# Editing a nanobody against an EnvC family protein

How can a binder cover an oily patch while accommodating the charges around it? This site posed that problem, with leucine, isoleucine, valine and tyrosine on its strands, and arginine, lysine and acidic residues nearby. The target was a murein hydrolase activator EnvC family protein from an unclassified Cupriavidus, and the binder was a nanobody. All structures and binding outcomes here were computed, not measured.

Target sequence: SASRPPASSIRLQWPADGRVTAGFSPPASKGLSIAVPANGTVRAAAAGRAIHVGNLRGYGMLVIVKHSDDWLTVYGNLDQPLVTEGAQVSAGQDVGRMGASPSELHFEVRGNGKPVDPAAYLPSRG

Starting nanobody: QVQLVETGGGLVQPGGSLRLSCTASGFDIEDDAMTWYRQAPGKQRELVAVIDWKDQDGNYTDSVRGRFTISRDNTKNMVYLQMNSLKPEDTAVYYCNVILEDSWGQGTQVTVSS

Modelled complex:
Amino acid sequence: SASRPPASSIRLQWPADGRVTAGFSPPASKGLSIAVPANGTVRAAAAGRAIHVGNLRGYGMLVIVKHSDDWLTVYGNLDQPLVTEGAQVSAGQDVGRMGASPSELHFEVRGNGKPVDPAAYLPSRG
Amino acid sequence: QVQLVETGGGLVQPGGSLRLSCTASGFDIEDDAMTWYRQAPGKQRELVAVIDWKDQDGNYTDSVRGRFTISRDNTKNMVYLQMNSLKPEDTAVYYCNVILEDSWGQGTQVTVSS
């Protein structure tokens, strides 16, 4: 698979402020695990449309946002979605909430259906 | 063993209709969001439709909205894509899958000839 998108690729914001507790290491991990405090909110990494909101085996409660024909982001292990399927979302808009205990957001970036390392599309964190 | 098999493709004139079927075996689709993707020659695979496990209406890419309908029959372990008002740009191999899975079957060829 391609290790880097073209120069006209997507630019993302971090979906949550916590530290990355596990990195991209396919096939074992197809995204990032990001620590989120109890009841913390999860934000859309870019503008798009919520094309799926619901439970999926292996991902728990999740939201998938389609940004273009080429790009999706996945927000898994949520306690509660904050958007409905079909809704337009803005970059930074709350799309989910984590549960009553501290937990980890599962965050994926999909380029043309394939998982890619989200770190390549997110801003640096000092 | 887990398998998804796509059928129902064929050659059709513009404006025609086809119904694609996807038969799942080795697992129950009841708890999964199911998708159709397509790949035209020389192009990358693209999402066409998704249907949630909770009886949600299908969600579609803009180019097919209003023309294609995804549906599921959990009793028969099948997913369908009804394609109406077909256009030459719909020509592609169509694939059924569980959402977010990146292993693919052979797909079914749809050819819309002007």
């Amino acid at each position: 698979s391609a290790s880097r998108p073209p120069a006209s690729s997507i630019r993302l914001q971090w979906p949550a402020d916590g530290r990355v507790t596990a990195g991209f290491s396919p096939p074992a991990s197809k995204g990032l695990s990001i620590a989120v405090p109890a009841n913390g909110t999860v934000r859309a990494a870019a503008a798009g449309r919520a094309i799926h909101v619901g439970n999926l085996r292996g991902y728990g409660m999740l939201v998938i946002v389609k940004h273009s024909d080429d790009w999706l982001t996945v927000y898994g292990n949520l306690d509660q979605p904050l958007v409905t399927e079909g809704a337009q979302v803005s970059a930074g808009q709350d799309v989910g909430r984590m549960g009553a205990s501290p937990s980890e957001l599962h965050f994926e970036v999909r380029g043309n259906g394939k998982p890619v390392d989200p770190a390549a599309y997110l801003p640096s964190r000092g | 063993q887990v398998q998804l098999v796509e059928t129902g493709g064929g050659l059709v004139q513009p404006g025609g209709s086809l119904r694609l079927s996807c038969t799942a075996s080795g697992f129950d689709i009841e708890d999964d969001a199911m998708t159709w993707y397509r790949q035209a020659p020389g192009k990358q695979r693209e999402l066409v439709a998704v249907i949630d496990w909770k009886d949600q209406d299908g969600n579609y890419t803009d180019s097919v909205r209003g023309r294609f309908t995804i549906s599921r029959d959990n009793t028969k372990n099948m997913v369908y894509l009804q394609m109406n008002s077909l256009k030459p740009e719909d020509t592609a191999v169509y694939y059924c899958n569980v959402i977010l899975e990146d292993s693919w079957g052979q797909g079914t060829q749809v050819t819309v000839s002007s």

Numbering is sequential along each chain and follows no antibody scheme. Each variant was made from the running best, initially the starting nanobody.

## D31R/L100Y

When D31R/L100Y was applied, predicted binding fell sharply. Binder L100, in CDR3, had nestled among target L56, Y59, I64, V74 and R110, while D31, in CDR1, had grazed target L56 and R57. The variant could not be placed reliably. Tyrosine may have crowded the pocket, or the new arginine may have repelled R57.

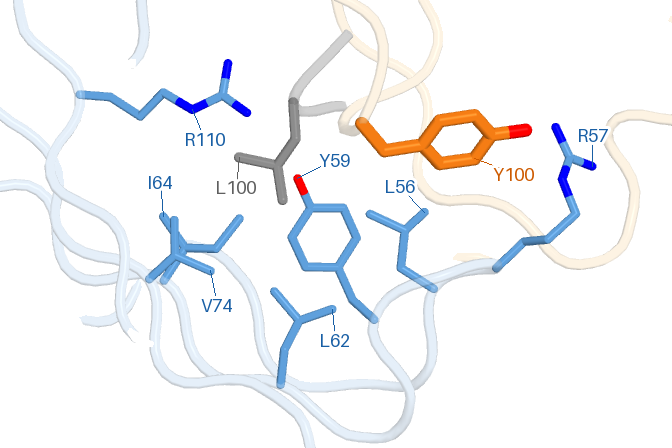
L100Y laid onto the earlier pose near target Y59, I64 and R110, with the old side chain gray, the new one orange and target residues blue. Here and below, any dashes link polar atoms that lie close in one sampled model; only those that persist from model to model count as bonds in the text.

## D52Y/L100I

The D52Y/L100I variant was predicted to bind far less tightly than the running best. Binder D52, in CDR2, had rested against target H52, close to the like-charged E85. Tyrosine removed that charge but added bulk, while isoleucine reshaped the pocket residue. No dependable pose emerged, and the effects could not be separated.

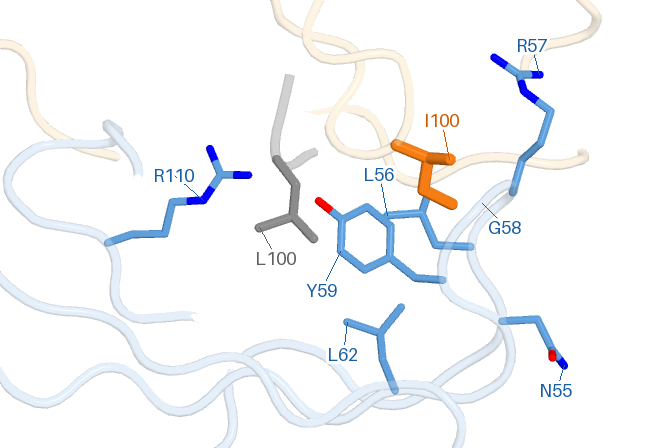
L100I laid onto the earlier pose near target L56, Y59 and R110.

## F27I/V50T

F27I/V50T greatly weakened predicted affinity. Binder F27, in CDR1, had made no lasting target contact, and V50, in CDR2, had only brushed target I51. These sparse contacts did not explain the loss, and the variant's placement was uncertain.

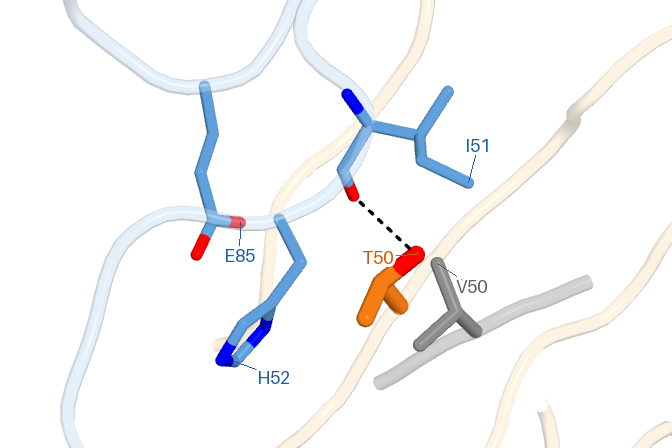
V50T beside target I51, H52 and E85.

## N59S/L100W

Variant N59S/L100W showed a loss in computed affinity. Binder N59, in CDR2, had leaned on target I51. Serine may have fallen short of it, or tryptophan may have been too large for the leucine's pocket, but there was no trustworthy pose to check.

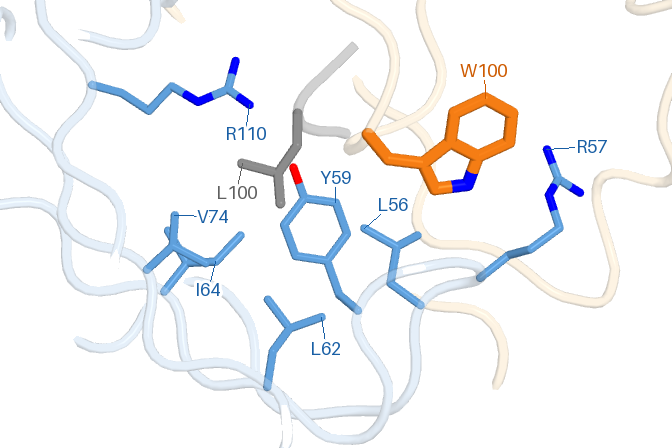
L100W overlaid on the earlier pose among target L56, Y59, I64 and V74.

## A33V/L100Y

What A33V/L100Y did to predicted binding was weaken it. Binder A33, in CDR1, had lightly touched target H52 and L56, and the variant found no settled position. Both variants carrying Y100 had now lost ground, suggesting a poor fit for the ring, though neither isolated it.

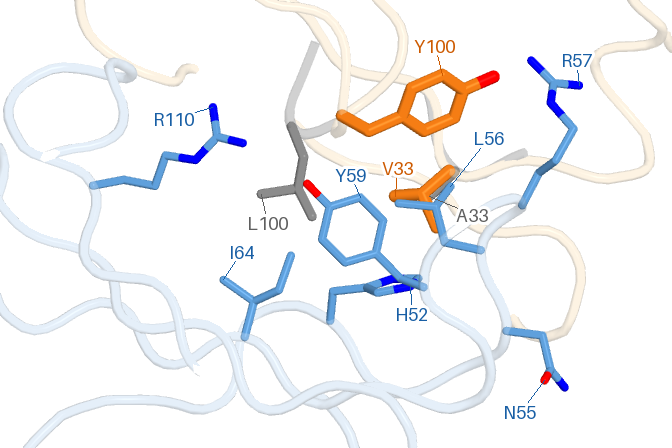
L100Y and A33V laid onto the earlier pose near target H52, L56 and Y59.

## F27L

With F27L applied, predicted binding went down. Neither side chain held a steady target contact, yet in CDR3 binder I99 lost touch with target L56, and binder L100 with target I64. The aromatic ring may therefore have supported the binding loops indirectly.

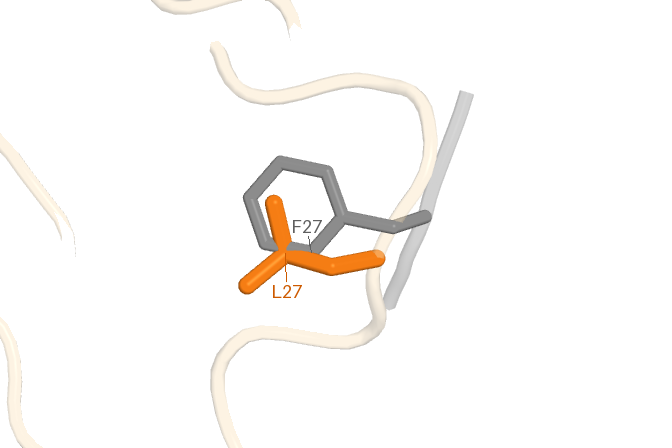
F27L with the old binder laid onto the new pose and no target residue close enough to draw.

## D57E/I99E

The modelled complex with D57E/I99E was much weaker than that of the running best. Binder D57, in CDR2, had no regular partner, but I99 had lain against target H52, L56 and I64. Burying a carboxylate there would cost it its surrounding water, a plausible reason for the loss, although the new pose was unresolved.

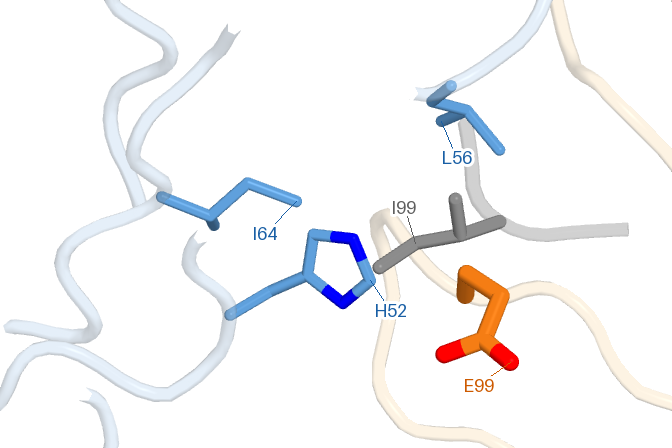
I99E beside target H52, L56 and I64.

## Q56E/I99E/L100F

Q56E/I99E/L100F severely reduced predicted affinity. Binder Q56, in CDR2, had not engaged the target steadily, whereas the other edits put a charge and a ring into the hydrophobic CDR3 pair. Either could explain the lack of a convincing pose.

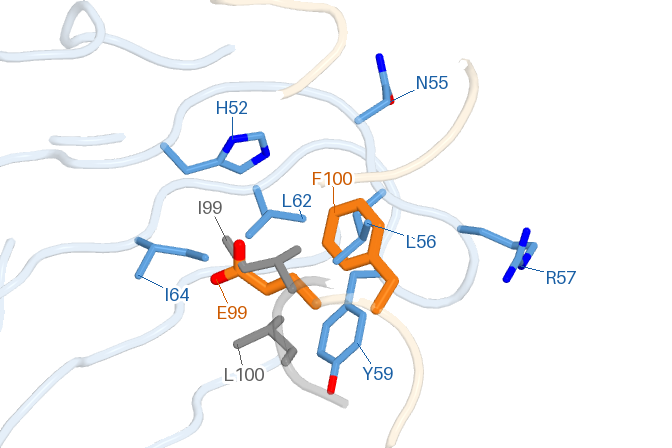
L100F and I99E overlaid on the earlier pose near target H52, L56, Y59 and I64.

## D52F

Variant D52F showed a large loss in predicted affinity. Removing the binder's acid near target E85 might have seemed helpful, yet this edit alone left the pose undefined. The space beside target H52 probably suited a small polar group better than a phenyl ring.

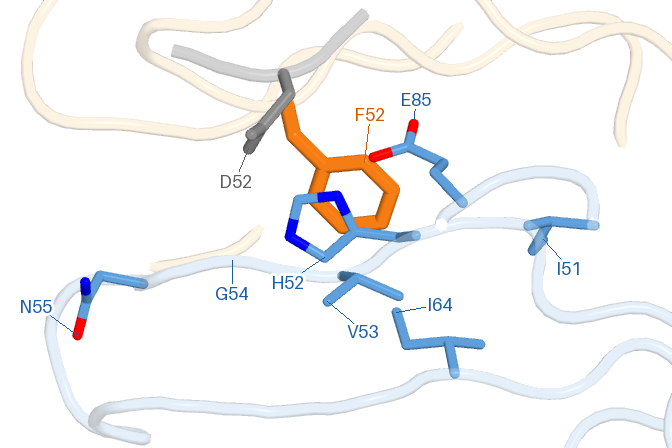
D52F laid onto the earlier pose near target I51, H52 and E85.

## L100I

What L100I did to computed binding was weaken it greatly. Isoleucine matches leucine in size but branches closer to the backbone, and that sufficed to lose a reliable pose. It may have fitted target Y59, I64 and V74 poorly, or disturbed the binder's backbone hydrogen bond to target R110.

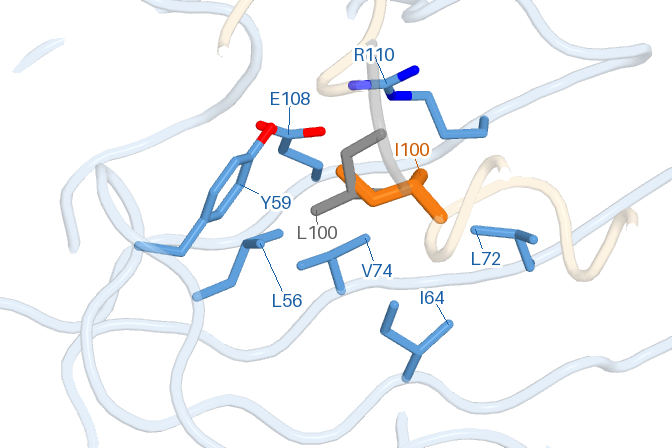
L100I among target L56, Y59, I64, V74 and R110.

## D32G/N59G

When D32G/N59G was applied, predicted binding dropped steeply. Binder D32, in CDR1, had formed a salt bridge with target R57 and touched L56, while binder N59 had met target I51. Glycine removed both side chains and may also have loosened the loops. No clear binding mode remained.

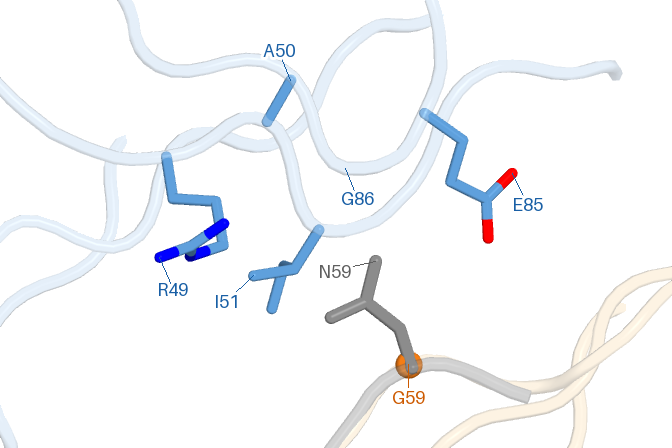
N59G overlaid on the earlier pose near target R49, I51 and E85.

## D52L/Q56D/L100F

The D52L/Q56D/L100F variant was expected to bind less tightly than the running best. It replaced the polar group beside target H52 with a hydrophobic one and again enlarged binder L100. With several edits and an uncertain pose, no single cause could be assigned.

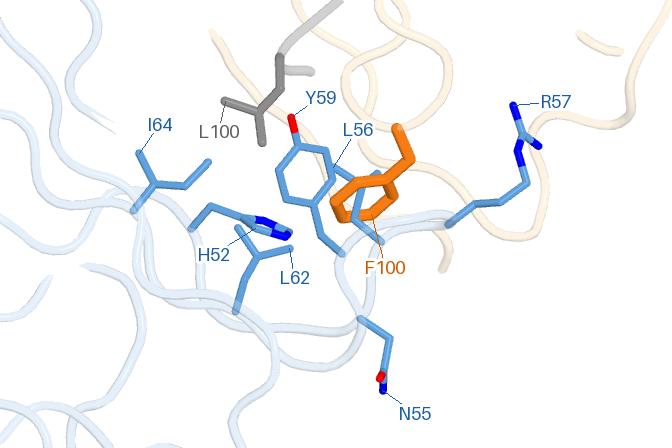
L100F laid onto the earlier pose near target L56, Y59 and I64.

## Q56N/N59R

Q56N/N59R strongly weakened modelled affinity. The binder's compact asparagine beside target I51 became a long cation, which may have been crowded or repelled by target R49. The variant could not be positioned well enough to tell.

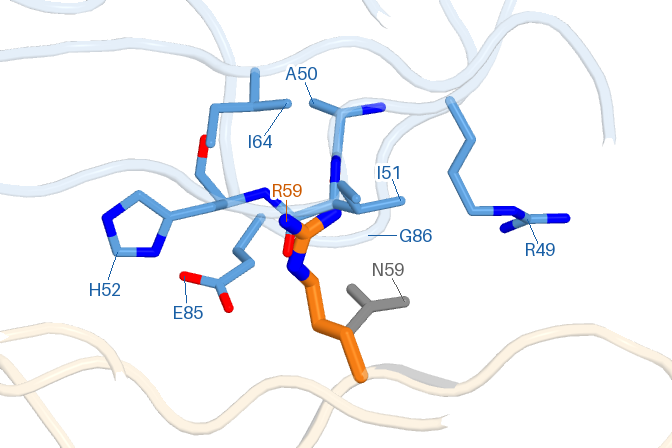
N59R overlaid on the earlier pose near target R49, I51 and E85.

## F27Y/D31T

Variant F27Y/D31T showed a large gain in predicted affinity and became the running best. Binder Y27 lay against target R57 and hydrogen-bonded to it, where phenylalanine had made no steady contact. Binder T31 also hydrogen-bonded to R57, which aspartate had only skimmed. Both edits added hydroxyl groups, which can accept hydrogen bonds from arginine, so either or both may have contributed.

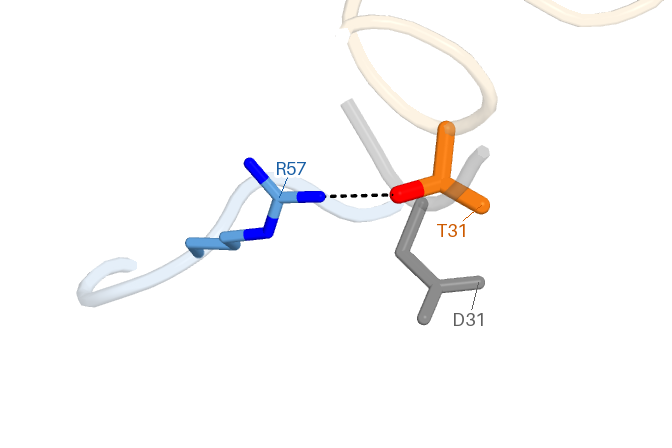
D31T beside target R57.

## A33V/W53L/D57G

What A33V/W53L/D57G did to predicted binding was strengthen it, and all three edits were carried forward. Binder A33 had been contacting target H52, and the larger valine reached L56 as well, although binder I99 lost its own contact with L56. In CDR2, W53L traded a glancing touch on target N55 for one on H52, and G57 still had no steady partner. Valine's added packing was a plausible but unisolated cause. Its earlier loss alongside L100Y may have reflected that companion edit.

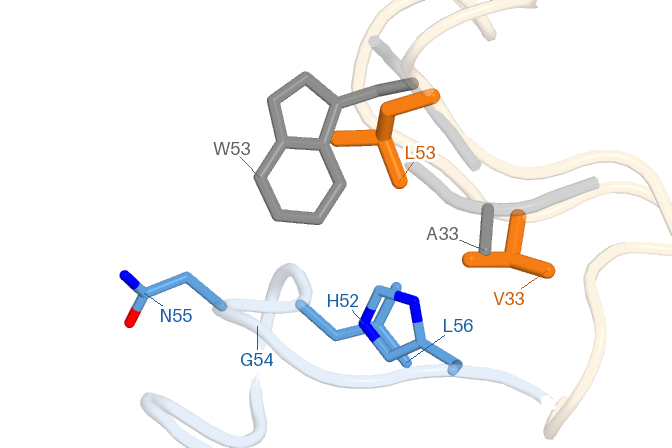
A33V and W53L near target H52, N55 and L56.

## D32Y/D102S

With D32Y/D102S applied, predicted binding fell far below the running best. Binder Y32 hydrogen-bonded to target R57 in place of the aspartate's salt bridge. In CDR3, D102 had paired with target K30 and rested on P115, whereas serine only brushed K30, R110 and P115. Losing negative charge opposite these basic residues probably hurt, though neither edit was tested alone.

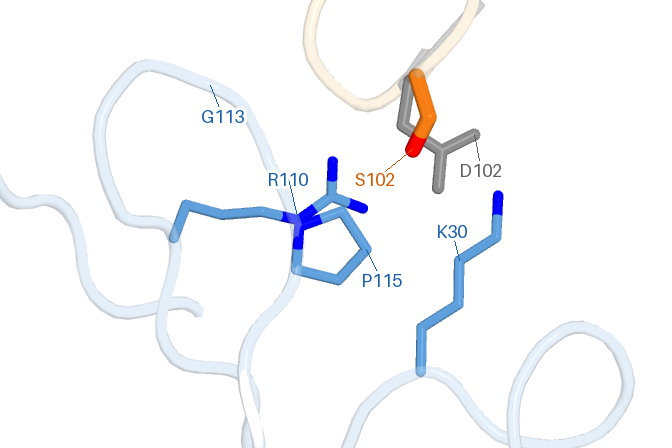
D102S near target K30, R110 and P115.

## G58K

The G58K variant was predicted to bind more tightly than the running best, and replaced it. Neither glycine nor lysine at this CDR2 position touched the target consistently, so the contacts did not explain the gain.

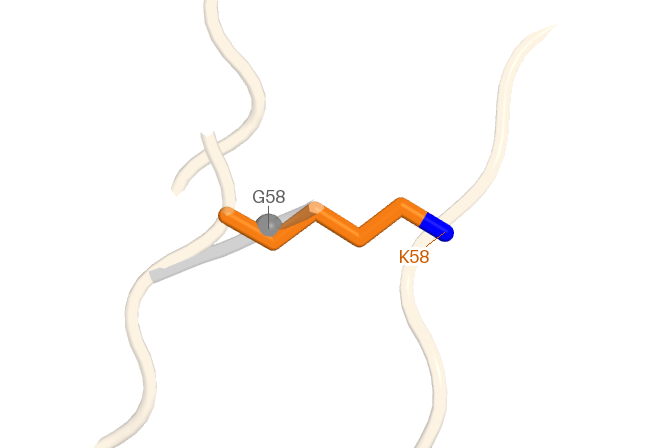
G58K, with no target residue close enough to draw.

## The final design

The overall best carried F27Y/D31T/A33V/W53L/D57G/G58K. Its interface was modelled with confidence, and its predicted binding was far stronger than at the start.

Final sequence: QVQLVETGGGLVQPGGSLRLSCTASGYDIETDVMTWYRQAPGKQRELVAVIDLKDQGKNYTDSVRGRFTISRDNTKNMVYLQMNSLKPEDTAVYYCNVILEDSWGQGTQVTVSS

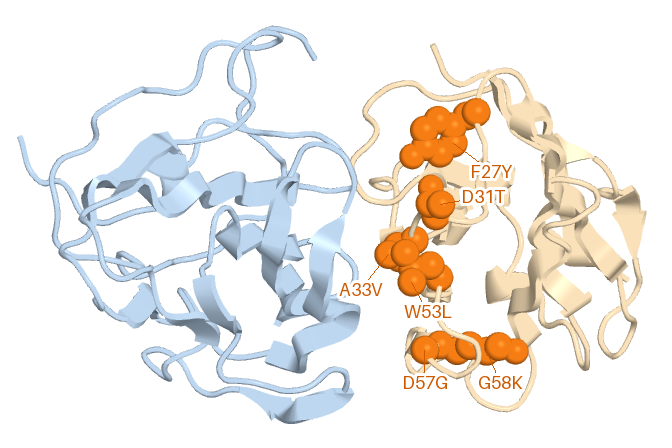
The whole final complex, with the target pale blue, the binder pale orange and side chains that differ from the start as orange spheres.

## What this target wants from a binder

The predictions favored an aliphatic CDR3 core. In the final model, binder I99 met target I64 and L72, while L100 sat among target Y59, I64, V74 and R110, its backbone hydrogen-bonded to R110. The unedited framework extended the interface, with binder Q44 and R45 at target N112, Y37 and W104 at target G113, and L47 and T61 at target D69.

Around that core, the favored design had a small hydrophobic V33 against target H52 and L56, and compact polar residues elsewhere: binder T31, D52 and N59 hydrogen-bonded to target R57, H52 and K66, respectively. The predictions also favored an aromatic residue at binder position 27 and acids at 32 and 102, although their earlier links to target R57 and K30 were not evident in the final model.

The clearest edits to avoid, each tested alone, were L100I, D52F and F27L. Rings at binder position 100, glutamate at 99, replacements for N59 and removal of the acids at 32 and 102 were also disfavored, but only in combinations. Overall, the predictions favored keeping the core's shape intact while adding hydrogen bonds and modest packing at its edge.